# Fitting a minibinder to TusB

A phenylalanine on one helix of TusB is the landmark of this site, with a tryptophan, a lysine and an arginine further along the same helix. The target is the sulfurtransferase complex subunit TusB from Oceanospirillales, possibly a single domain of it, and the binder is an 89-residue helical miniprotein.

Target sequence: MTLHIIKSGQASAIQQIERIYQDDDQVLLIEDGCYLYTLAKKSFDKVAALSDHMKMRGLVAKADALGVEMLSFKEWALLTRSHPQSTTW

Starting binder: QSVEEILKKFSSKALPRMIKEILEILIEVFDEEEKKEFKKLFEEFKKSSDSSAPTLRRYIALIMRLAKQLHPGLADIIESMIRSFAPQQ

A model of the two together, with the target as the first chain:
Amino acid sequence: MTLHIIKSGQASAIQQIERIYQDDDQVLLIEDGCYLYTLAKKSFDKVAALSDHMKMRGLVAKADALGVEMLSFKEWALLTRSHPQSTTW
Amino acid sequence: QSVEEILKKFSSKALPRMIKEILEILIEVFDEEEKKEFKKLFEEFKKSSDSSAPTLRRYIALIMRLAKQLHPGLADIIESMIRSFAPQQ
Repeated sequence: MTLHIIKSGQASAIQQIERIYQDDDQVLLIEDGCYLYTLAKKSFDKVAALSDHMKMRGLVAKADALGVEMLSFKEWALLTRSHPQSTTW
Repeated sequence: QSVEEILKKFSSKALPRMIKEILEILIEVFDEEEKKEFKKLFEEFKKSSDSSAPTLRRYIALIMRLAKQLHPGLADIIESMIRSFAPQQ
């Protein structure tokens, strides 16, 4: 059960995570990784994005339309507790 | 930019709000033993009449140090919150 955090806007992160992604894993988009929401949603079942970072980038409506879950900082903290392993891309 | 440099951009009015938000998240996320240290800091903050920016930045540094000892991933979240709420210039 790994939390995969995508922080950079590099699409190669999606391909790398695809190689190791497991059923109980969660993808979280933060910072410039938020721009990858379309690609992430195509590749993974559990995709969320940090609401404040999506709002700053004007992406909330577009990502919500694709079913990307919006998380608060508190919800990110809860994910960190529930996923003992995390990686950042 | 270091977190310390970023914190200097916050007004003395914004720092108490930031401290409160950070502590409220951590108190709801941590178990009872972890909470004791943060509740102690929160009570000390409420008792202090010194609202100077250097004093408030010291409280944030103590919170970050304690969070890093208990859960390094949560220290990263606190840093991200500080960067997200910092004034843009």

All structures and effects described here come from computation, with no experiment behind them. Each step makes a swap in the parent sequence, the best design up to that point, and is compared with it.

## The flank beside target F73, K74 and R81

Q: In step 1, what does E34R do in the binder's third helix?

A: It comes out behind in the prediction and is dropped. E34 forms a salt bridge with target R81, whereas arginine carries the same charge as R81 and finds no lasting partner. Binder H71 gains hydrogen bonds to the backbone of target H83 and P84, but binder I25, L74 and F85 each lose some packing. The broken charge pair is the likely cause.

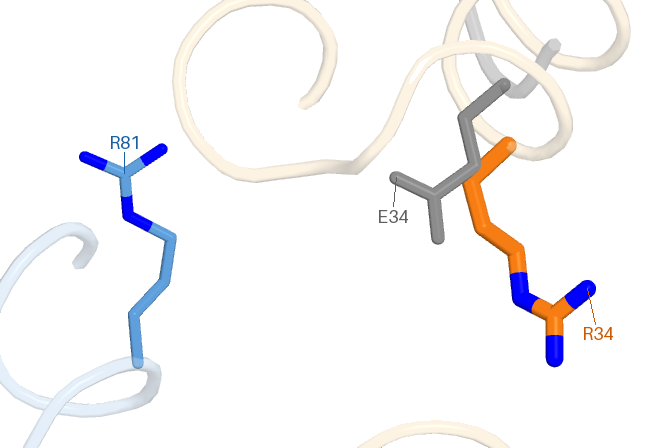
Close-up of E34R near target R81, with the old side chain gray, the new one orange and target residues blue. The close-ups each come from a single predicted structure, whose polar contacts are dashed; the discussion ignores those that don't recur across predictions.

Q: Step 2 makes F30H in a binder loop. What follows?

A: The prediction is about level, so F30 stays. Phenylalanine only grazes target R81, while histidine rests against it and makes a hydrogen bond. Binder H71 also bonds to the backbone of target T80, yet these additions bring no clear benefit.

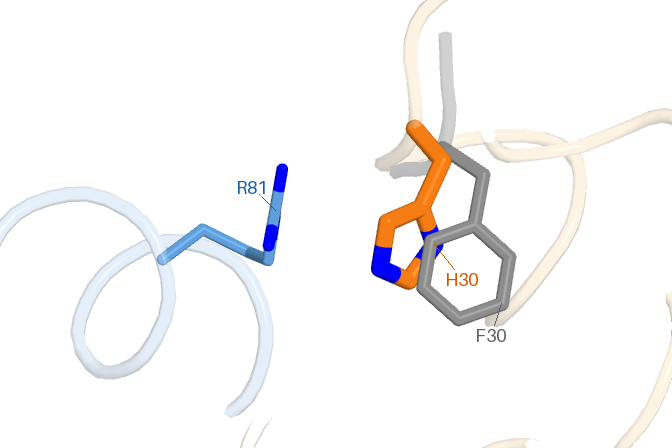
Close-up of F30H with target R81.

Q: How does I25A, in the binder's second helix, fare in step 3?

A: This is a poorer predicted binder, and I25 is retained. Isoleucine lies against target F73 and K74; alanine only brushes them and A77. Binder F85 loses its contact with F73 as well. A methyl group is probably too small to cover this nonpolar patch.

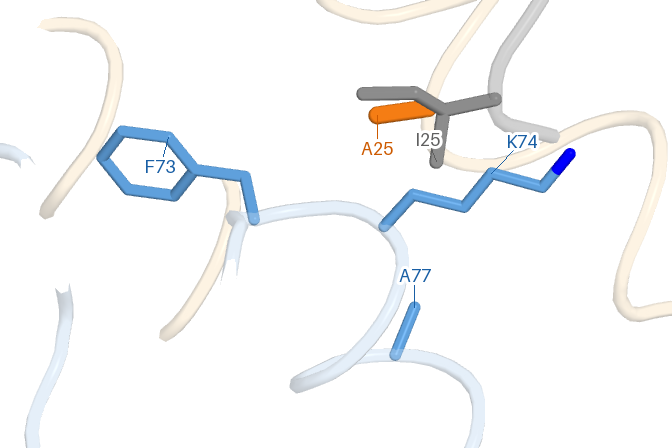
Close-up of I25A with target F73, K74 and A77.

## The binder's fifth helix and its surroundings

Q: What happens in step 4 with S80G, in the fifth helix?

A: It comes out behind in the prediction and is set aside. Serine sits against target W76, but the glycine variant cannot be placed reliably on the target, so its contacts are unknown. Losing the side chain and making the helix more flexible could both contribute.

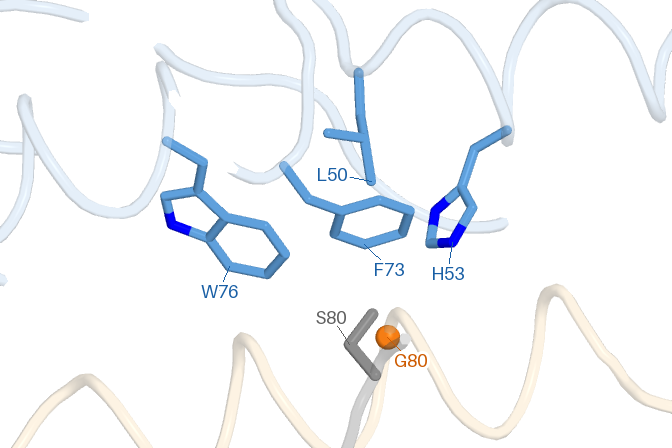
Close-up of S80G with target L50, H53, F73 and W76.

Q: Step 5 tries G73Q earlier in that helix. How does it compare?

A: It is a better predicted binder and becomes the parent sequence. Glycine hardly reaches target T80. Glutamine lies against T80 and hydrogen-bonds to target S86 and the backbone of P84, while binder F85 gains contact with target D52. A long polar side chain seems to suit this edge of the site, and replacing glycine may also steady the helix.

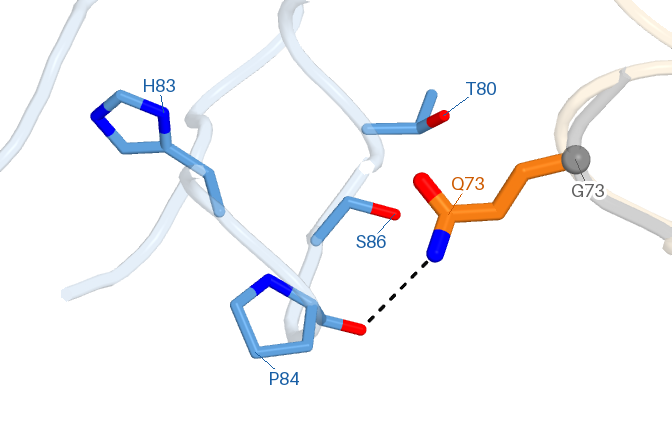
Close-up of G73Q with target T80, H83, P84 and S86.

Q: What does step 6 show for S84K, near the end of the fifth helix?

A: The design comes out far behind in the prediction, and S84 stays. Serine hydrogen-bonds to target H53 and touches F73. Lysine keeps the F73 contact and forms a salt bridge with target D52, but gives up the H53 bond. Although binder S80 now meets F73, binder F85 loses both D52 and F73. The long side chain probably crowds out its neighbor, at a cost the salt bridge cannot repay.

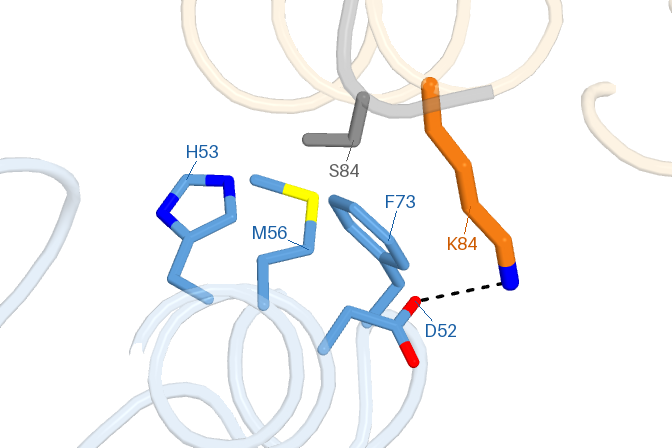
Close-up of S84K with target D52, H53, M56 and F73.

Q: And L62V, in the binder's fourth helix, in step 7?

A: The prediction hardly moves, and L62 is kept. Neither leucine nor the smaller valine makes lasting contact with the target.

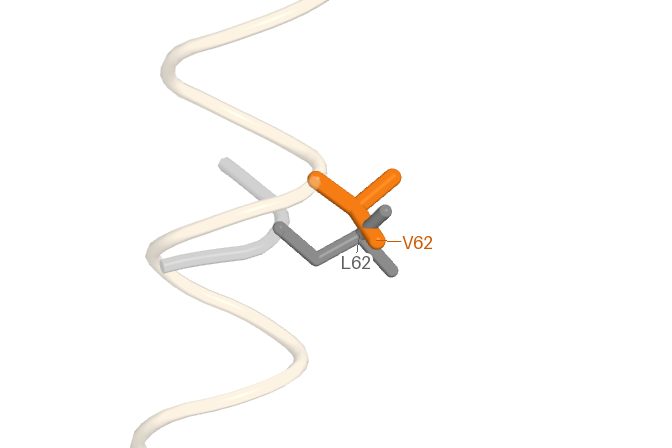
Close-up of L62V, with no target residue near enough to draw.

Q: Step 8 puts S84N into the fifth helix. What is the result?

A: A poorer predicted binder results, so the parent sequence stands. Asparagine still touches target F73, but hydrogen-bonds to D52 in place of H53. Binder F85 again loses D52 and F73. As with lysine, reaching D52 appears a poor trade for the H53 bond and the neighboring packing.

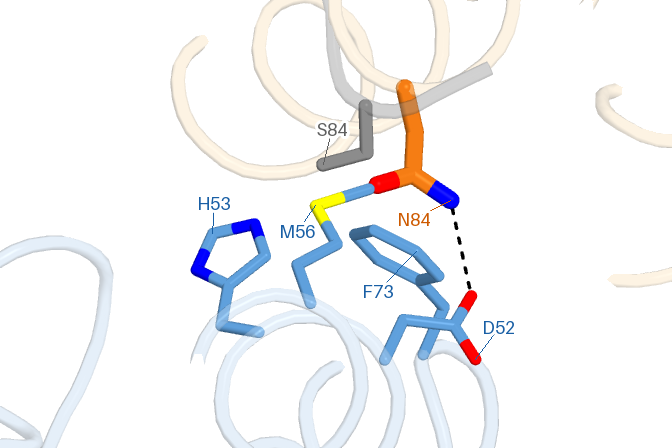
Close-up of S84N with target D52, H53, M56 and F73.

## The second helix and target K74

Q: What does the charge reversal E28R do in step 9?

A: It finishes about even in the prediction and is not adopted. E28 lies along target K74 and forms a salt bridge with it. Arginine keeps the packing and adds a hydrogen bond to target R81 involving the backbone, but puts a positive charge beside K74. Binder E24 takes over the salt bridge, which may explain the tolerance.

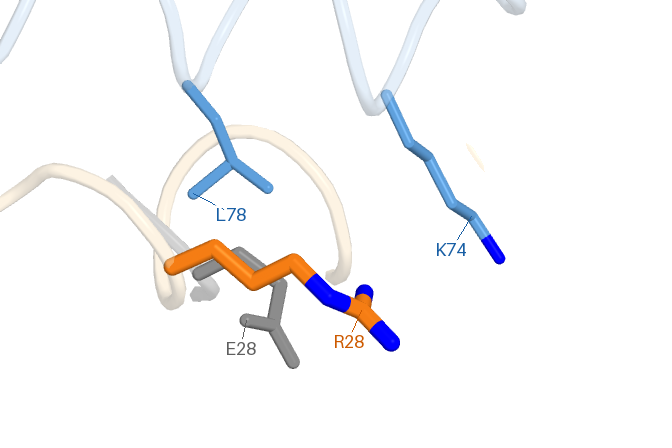
Close-up of E28R with target K74 and L78.

## The face opposite target H53 and W76

Q: In step 10, how does S84T in the fifth helix perform?

A: It comes out ahead in the prediction and joins G73Q in the parent sequence. Threonine preserves serine's hydrogen bond to target H53 and its contact with F73, and now also nestles against H53. Its extra methyl group plausibly fills a little space while leaving the hydroxyl in position. Unlike lysine and asparagine, it costs binder F85 nothing.

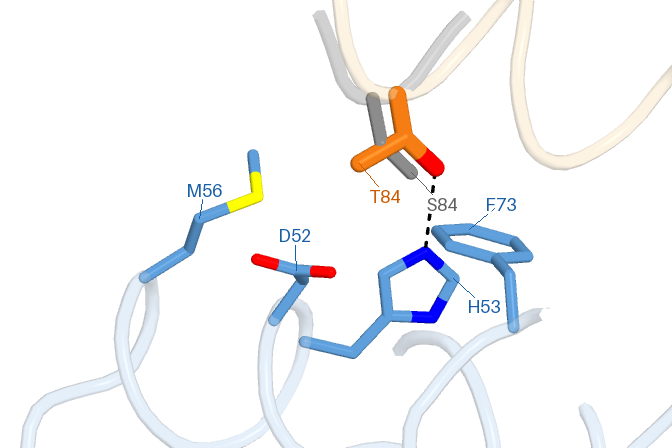
Close-up of S84T with target D52, H53, M56 and F73.

Q: Step 11 makes D76R in the same helix. What changes?

A: Predicted binding is much the same, and D76 remains. Aspartate has no lasting target partner, and arginine only skims target S86. Binder Q73 loses a hydrogen bond it makes in the parent sequence to the backbone of target H83, with no evident penalty.

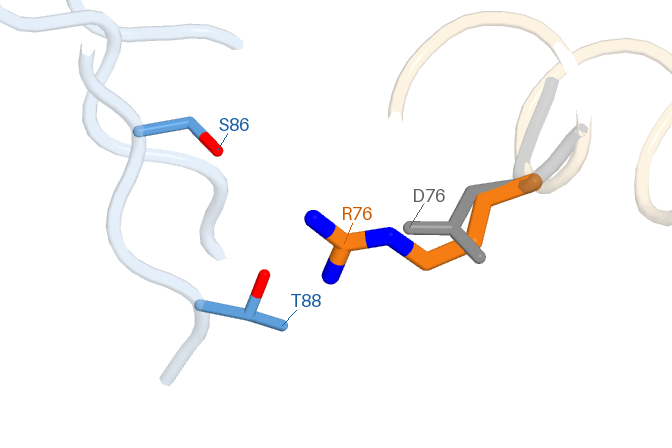
Close-up of D76R with target S86 and T88.

Q: How does S80T, one turn further on, fare in step 12?

A: The prediction is a near tie, so serine stays. Threonine keeps the contact with target W76 and adds F73, while binder Q73 settles against target S86. Either small hydroxyl side chain seems adequate here, and the contacts do not explain why the extra packing earns nothing.

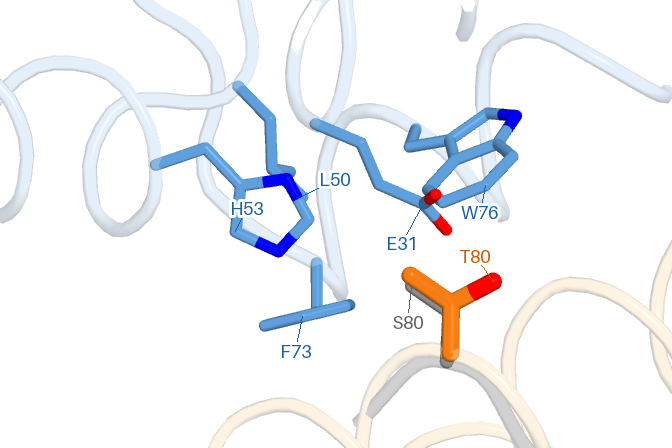
Close-up of S80T with target E31, L50, H53, F73 and W76.

## The binder's first, second and fourth helices

Q: What comes of E4K, in the first helix, in step 13?

A: It is level in the prediction and is not carried forward. Neither side chain engages the target, so the reversed charge has no partner there to attract or repel.

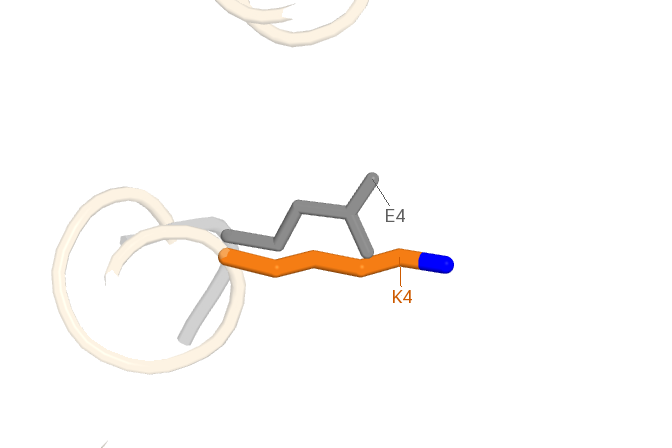
Close-up of E4K, with no target residue near enough to draw.

Q: What about step 14, R17K in the second helix?

A: This is an equally good predicted binder, more or less, and R17 stays. The swap conserves the positive charge, and neither residue holds on to the target.

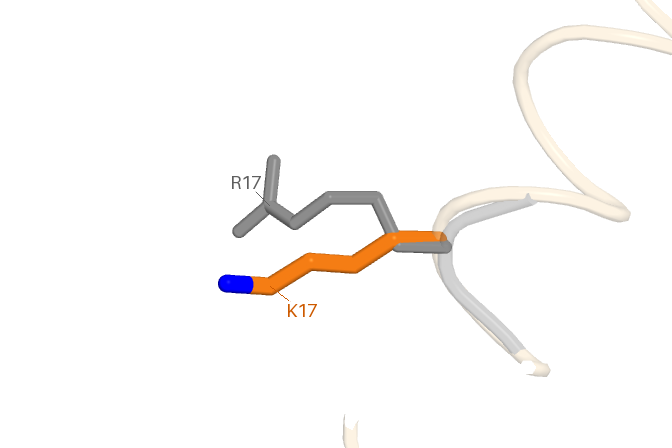
Close-up of R17K, with no target residue near enough to draw.

Q: Step 15 makes L66A in the fourth helix. With what effect?

A: The prediction shows little difference, and L66 is retained. Neither residue has a persistent target contact. Elsewhere, binder I25 loses target F73, V29 loses its packing with target R81, and Q73 loses its bond to the target H83 backbone. The contacts leave open why these losses go unpenalized.

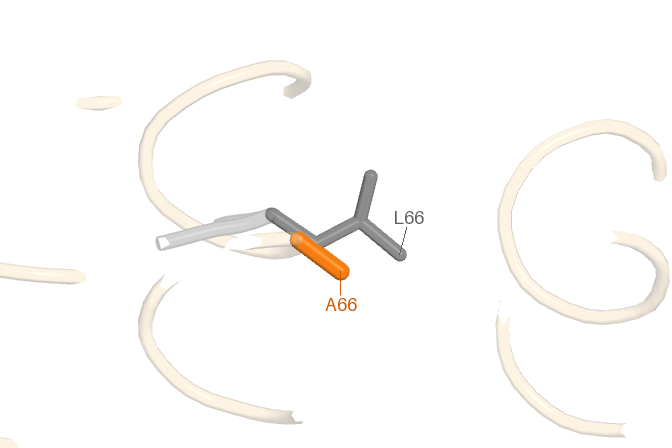
Close-up of L66A, with no target residue near enough to draw.

## The edge around target P84

Q: In step 16, how does Q73K in the fifth helix compare?

A: It runs about even in the prediction, so glutamine stays. Glutamine lies against target T80 and bonds to the backbone of H83 and P84, whereas lysine hydrogen-bonds to target S86. The earlier gain over glycine therefore probably needs no single set of bonds, and either long polar side chain can serve.

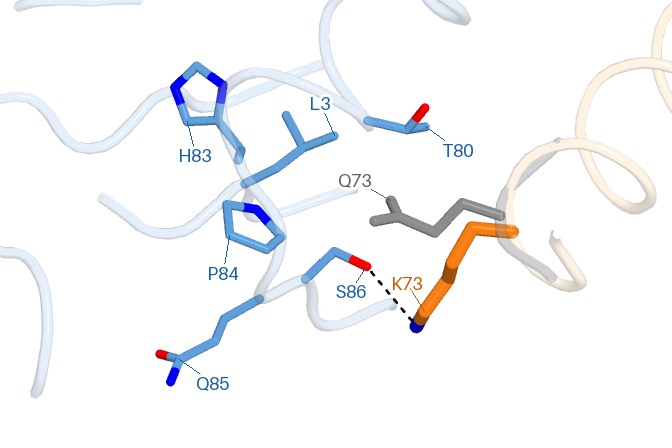
Close-up of Q73K with target L3, T80, H83, P84, Q85 and S86.

## What TusB wants from a binder

The best design carries G73Q+S84T. It is a far better predicted binder than the start, and its interface is modelled with confidence.

Final binder: QSVEEILKKFSSKALPRMIKEILEILIEVFDEEEKKEFKKLFEEFKKSSDSSAPTLRRYIALIMRLAKQLHPQLADIIESMIRTFAPQQ

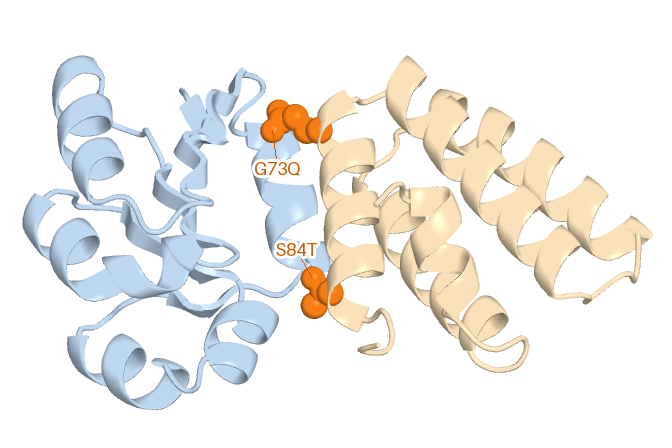
The final complex, with the target pale blue, the binder pale orange and the side chains that differ from the start as orange spheres.

The predictions favor nonpolar cover for the target helix bearing F73, W76 and A77. Binder I25, V29, L74, I77, M81 and F85 supply it, though only I25 is tested directly.

Around that patch, they favor a short hydroxyl side chain at binder position 84, preferably threonine, bonded to target H53. Binder position 80 takes serine or threonine against target W76, and position 73 takes glutamine or lysine reaching toward the target's T80 to S86 stretch. Glutamate at binder position 34 pairs with target R81, while the charge at position 28 is more forgiving.

The choices to avoid, by these predictions, are alanine at binder position 25, arginine at 34, glycine at 73 or 80, and lysine or asparagine at 84. A new hydrogen bond or salt bridge is not enough on its own, particularly when existing packing is lost with it.